# Fitting a two-helix minibinder to ribosome-binding factor A

How does a small protein cover oily side chains while satisfying the charges beside them? This site on bacterial ribosome-binding factor A poses that problem: a helix displays isoleucines, leucine and phenylalanine among glutamates, while neighbouring strands offer lysine, arginine and tyrosine.

The target: MKTGRDKRIAEEVRREVSQIFHYELSDPRILGATVTGVKVSPDLRFARVYYALPGAEERKAAAAAGLKKSTGFVRHLLTERLNMKFSPQLEFFYDESFEIQDKIEQLFGEIEGSSANSKQS

The 69-residue starting binder: QSSRRRLRKLRKLREILIQFNRSREDAEELEMEAEGGEEEEEEIEEAEERLKKMRERLRRLLEEVASDQ

Every structure and change in binding here comes from computer prediction, not from the lab. Each mutant is compared with the incumbent, the best design so far. Substituted residues belong to the binder, and the partners they touch belong to the target.

## Along the target's helix

Binder L7 rests against target F108 and I111, L58 meets I100, and R59 has no steady partner. Is L7->K + L58->M + R59->Y expected to keep, gain or lose binding? It is likely to gain, and becomes the incumbent. K7 preserves the packing and adds a salt bridge to E112, while M58 and Y59 both cover I100. Lysine's greasy stem and charged tip plausibly suit this border, though no substitution can claim sole credit.

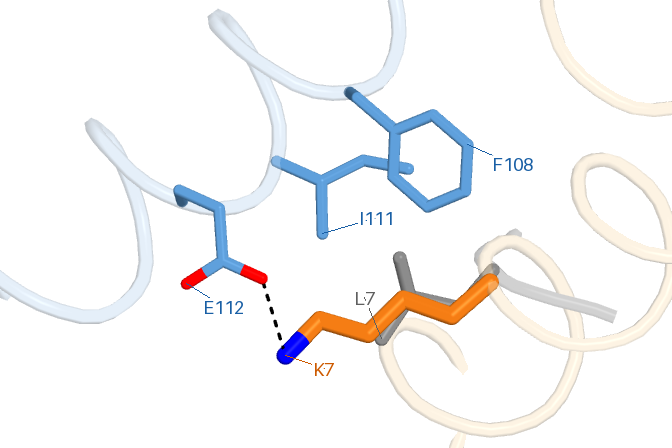
L7->K beside target F108, I111 and E112, with the old side chain gray, the new orange and target residues blue. Each close-up shows one of several predicted models, with close polar atoms joined by dashes; the text goes by what most predictions agree on, which may be fewer bonds.

In the first helix, L17 contacts target S97, I100 and Q101, while E28 pairs with K39 and hydrogen-bonds to Y50. How does L17->F + E28->L change binding? It sharply erodes predicted binding. F17 also reaches I104, but binder L10 and R14 lose that residue, perhaps displaced by the ring. L28 lies against R48 and Y50 but cannot make glutamate's polar bonds.

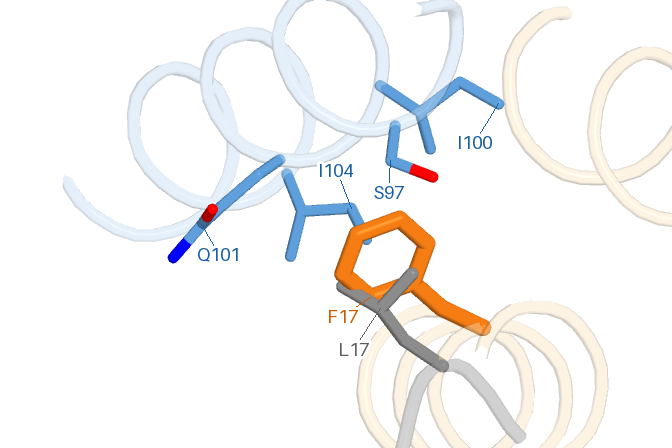
L17->F with target S97, I100, Q101 and I104.

K7 covers target F108 and I111 and pairs with E112; R11 only grazes F108. How is binding affected by K7->R + R11->Y? Hardly at all, in the prediction. R7 keeps just the salt bridge while Y11 settles on F108, so lost and gained packing may cancel.

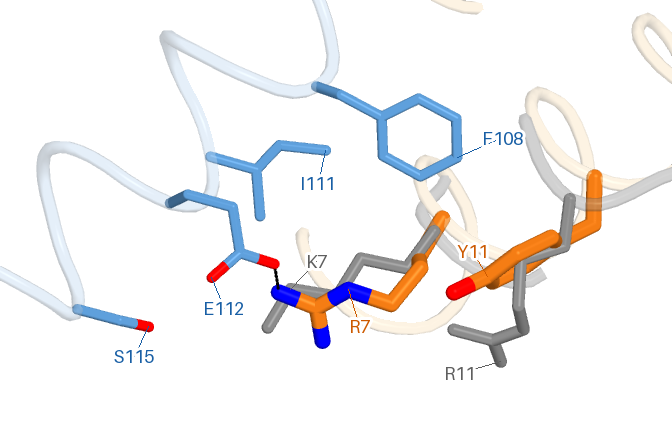
K7->R + R11->Y with target F108, I111, E112 and S115.

R6 touches target I111, R14 lies over I104 and F108 and pairs with E105, and E25 has no steady partner. What would happen with R6->M + R14->Q + E25->D? Probably little change in binding. M6 and Q14 retain the packing, and D25 brushes K39. The E105 bridge disappears, suggesting it is dispensable here.

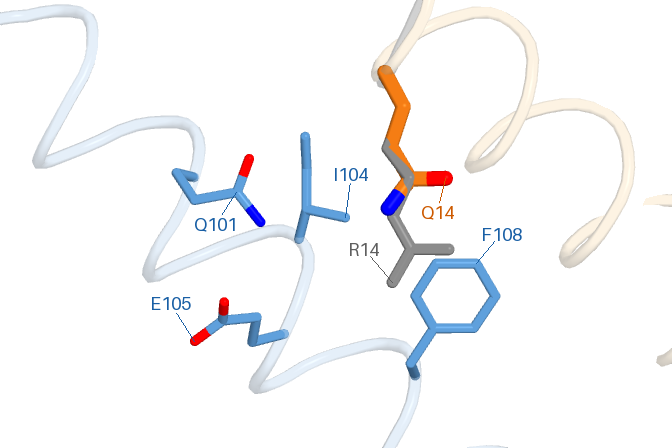
R14->Q with target Q101, I104, E105 and F108.

Near the binder's tip, S3 skims target I111 and S115. Is S3->R a gain, a loss or a wash? A predicted wash. R3 contacts both and hydrogen-bonds to S115, but bonds at an exposed end may be worth little against competing water.

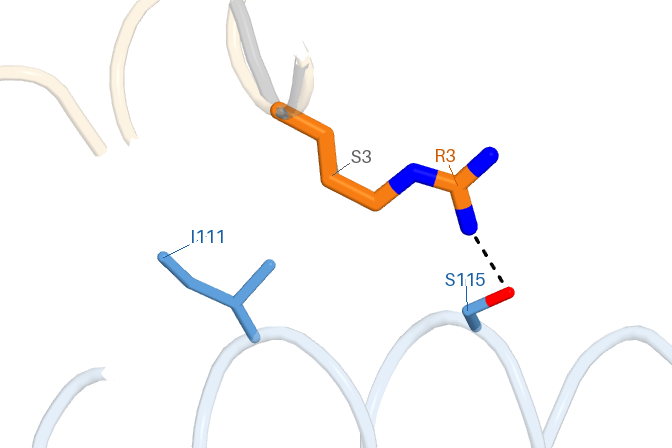
S3->R with target I111 and S115.

## Where the target's helix meets its strands

F20 just reaches target S97, and E25 still lacks a partner. Should F20->Y + E25->D keep, gain or lose binding? A gain is expected, and this mutant takes over. Y20 sits against S97 and D25 brushes K39; nearby, binder R24 gains Y50 and E28 bridges to R48. Since D25 appeared earlier without a gain, tyrosine may matter more, but neither is tested alone.

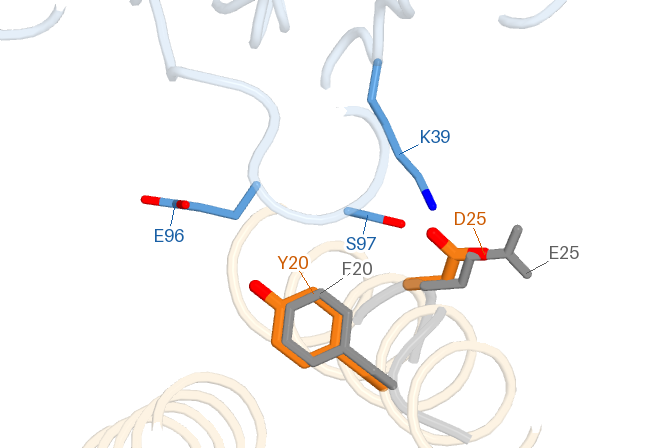
F20->Y + E25->D with target K39, E96 and S97.

Back at the tip, S3 still skims target I111 and S115. What does S3->R do to this incumbent? It leaves predicted binding about as it is. R3 now touches I111 and pairs with E112, and its change of partner suggests a mobile side chain.

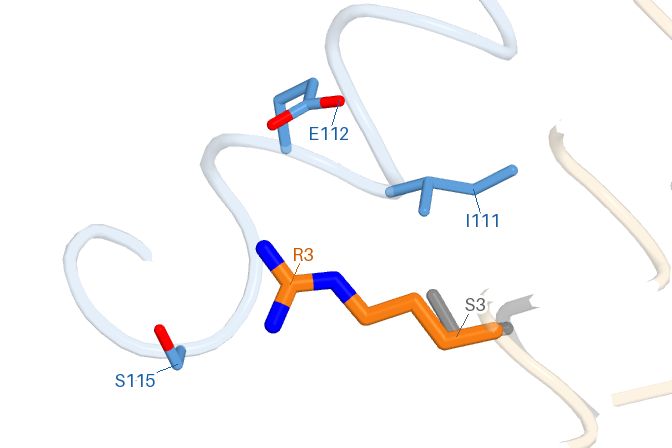
S3->R with target I111, E112 and S115.

L17 meets target S97, I100 and Q101; R24 lies on Y50 and pairs with D95; M32 spans K39, V40, S41 and R48. How does binding respond to L17->I + R24->N + M32->V? Very badly, by prediction, and the binder can no longer be placed reliably. Contacts cannot explain this, though shorter reach and the weaker helix preference of all three replacements are plausible causes.

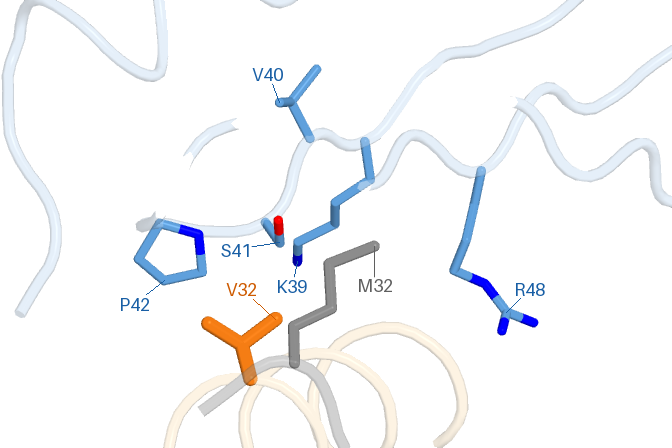
M32->V laid onto the incumbent's pose, with target K39, V40, S41, P42 and R48.

E28 lies against target R48 and Y50, with a salt bridge to the first and a hydrogen bond to the second. Suppose E28->D is introduced: what happens to binding? It would likely improve, and this is the new incumbent. D28 keeps those bonds and also pairs with K39. One methylene fewer apparently places the carboxylate where it serves both positive charges, despite binder R24 now sitting near the like-charged K39.

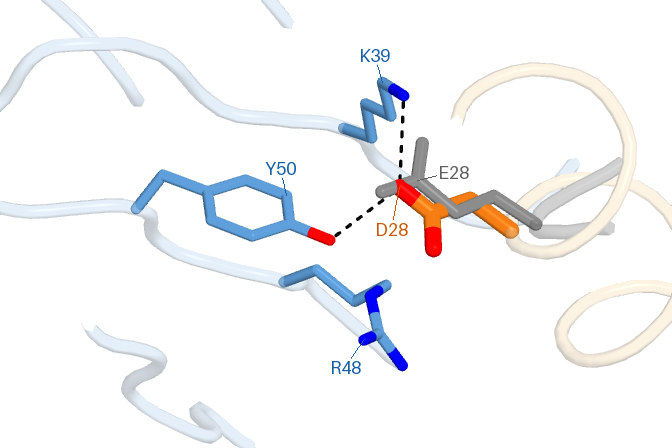
E28->D with target K39, R48 and Y50.

L13 touches target I104, R24 holds Y50 and D95, and Y59 covers I100 and hydrogen-bonds to E99. Gain, loss or wash for L13->I + R24->I + Y59->I? A predicted loss. I13 keeps I104, but I24 only grazes K39 and Y50, and I59 has no steady partner. Relieving the repulsion with K39 seemingly cannot repay the lost bonds and packing.

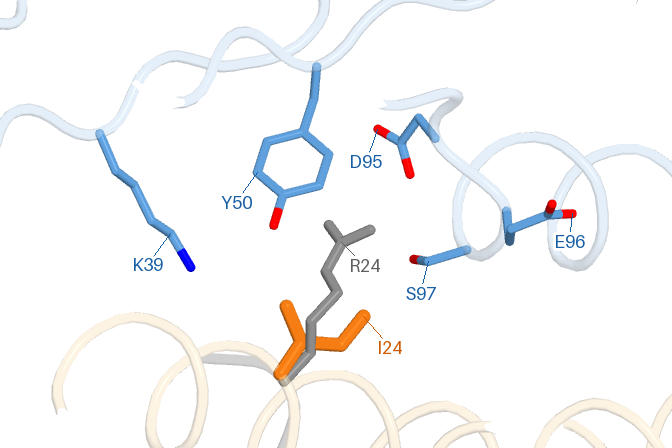
R24->I with target K39, Y50, D95, E96 and S97.

D28 engages target K39, R48 and Y50, while Y59 engages E99 and I100. Would D28->E + Y59->L keep, gain or lose binding? It is expected to lose a great deal. E28 holds K39 and Y50 but releases R48, and L59 makes no lasting contact. This fits aspartate's earlier advantage, although losing the tyrosine may add to the damage.

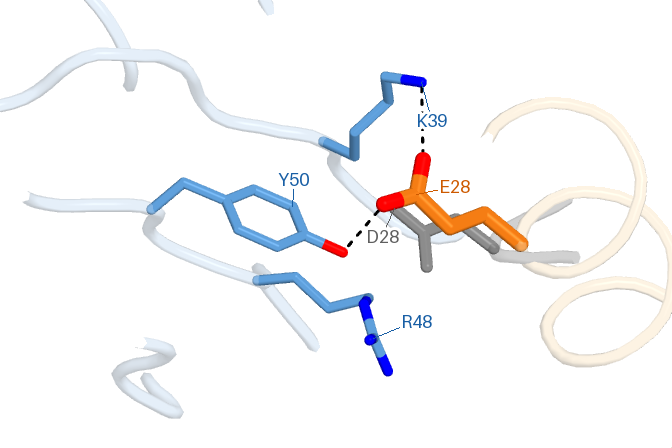
D28->E with target K39, R48 and Y50.

## The hydrophobic face and its flanks

L17 sits by target S97, I100 and Q101, R24 by Y50 and D95, and the second helix's L62 by I100, K103 and I104. How does L17->I + R24->P + L62->Y change binding? It severely erodes predicted binding, leaving no trustworthy arrangement to inspect. Proline within a helix is an obvious suspect because it removes a backbone hydrogen bond, but the other substitutions may contribute.

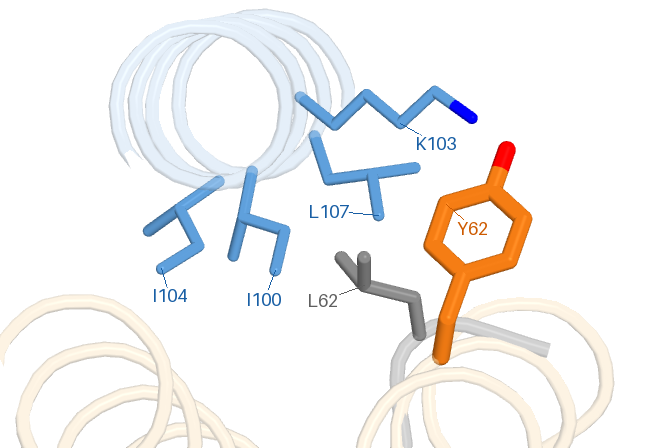
L62->Y laid onto the incumbent's pose, with target I100, K103, I104 and L107.

R14 crosses target I104 and F108 and pairs with E105. How is binding affected by R14->K? It isn't much, according to the model. K14 reproduces these contacts, so arginine's particular head group seems unnecessary.

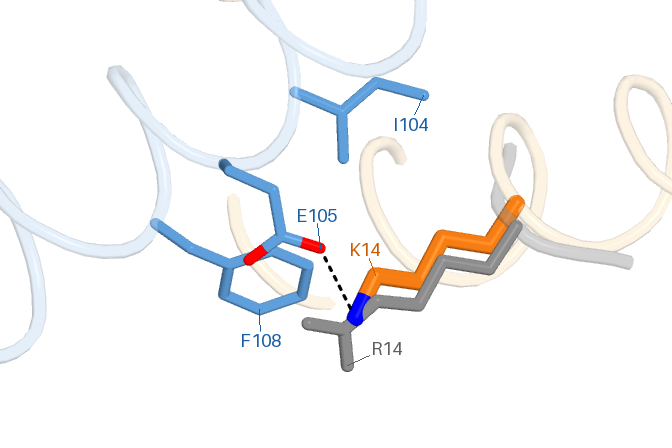
R14->K with target I104, E105 and F108.

R6 touches target I111, L17 meets S97, I100 and Q101, and N21 hydrogen-bonds to S97. What would R6->F + L17->A + N21->Y do to binding? It would probably weaken greatly. The modelled placement is too uncertain to show why, but alanine could leave a hollow and tyrosine could crowd S97.

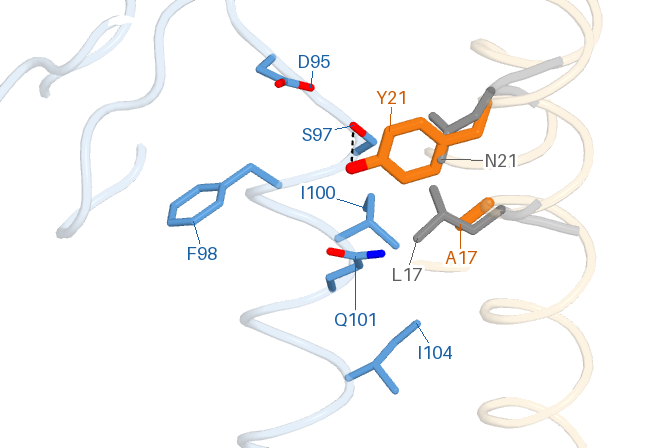
L17->A + N21->Y with target D95, S97, F98, I100, Q101 and I104.

L62 contacts target I100, K103 and I104. Is L62->V a gain, a loss or a wash? The prediction is a wash. V62 retains only K103, perhaps tolerable because other binder residues already cover both isoleucines.

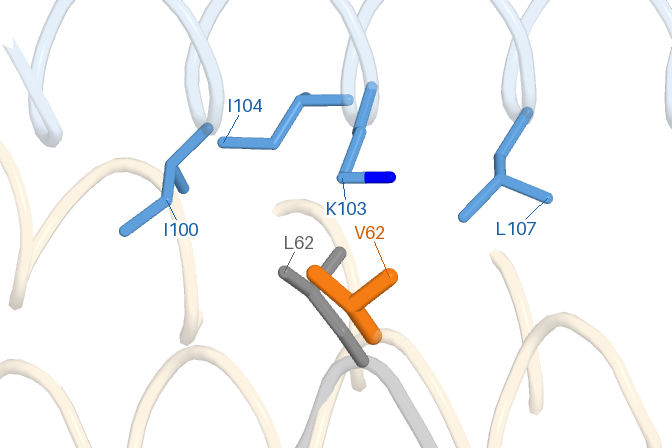
L62->V with target I100, K103, I104 and L107.

R14 meets target I104, E105 and F108; D28 holds K39, R48 and Y50; R55 leans on E96. Is R14->I + D28->I + R55->H expected to keep, gain or lose binding? A heavy loss is likely. I14 keeps only I104, I28 only Y50, and H55 skims E96 and I100. Because position 14 has shed its salt bridge before without evident harm, the missing acid at 28 is the stronger suspect, though unproven.

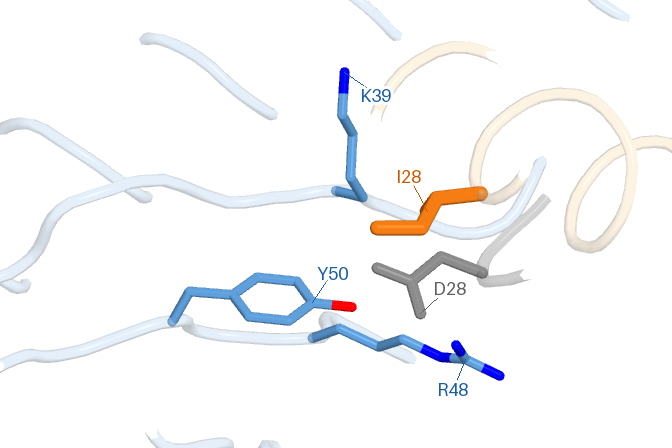
D28->I with target K39, R48 and Y50.

## The whole interface

The best design carries L7->K + F20->Y + E25->D + E28->D + L58->M + R59->Y. Its modelled interface is confident, and its predicted binding is far better than the starting binder's.

Its sequence: QSSRRRKRKLRKLREILIQYNRSRDDADELEMEAEGGEEEEEEIEEAEERLKKMRERMYRLLEEVASDQ

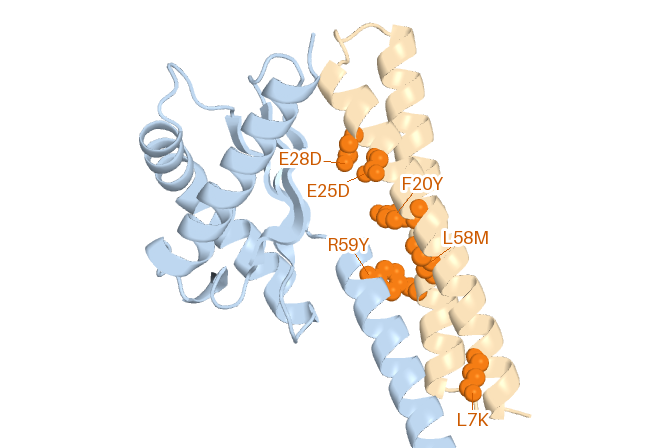
The final complex, with the target pale blue, the binder pale orange and side chains that differ from the start as orange spheres.

What does this target want? The predictions favor hydrophobic cover for its I100, I104, L107, F108 and I111, supplied by binder L10, L13, L17, M58 and Y59 and the stems of K7 and R14. At the strands they favor a short acid at binder position 28, reaching target K39, R48 and Y50; this is the one gain traced to a single substitution. Binder D25, E31 and M32 surround it, while Y20 and N21 meet target S97.

They also favor keeping the binder's L17, R24 and Y59: every mutant replacing one of these fares worse, although always with other substitutions present. Binder positions 3, 14 and 62 allow some latitude, and extra bonds at the tip bring no predicted benefit. The changes to avoid are hydrophobic residues at 28, proline within the helix, and short replacements for side chains that must reach a polar partner, as R24 does with target D95.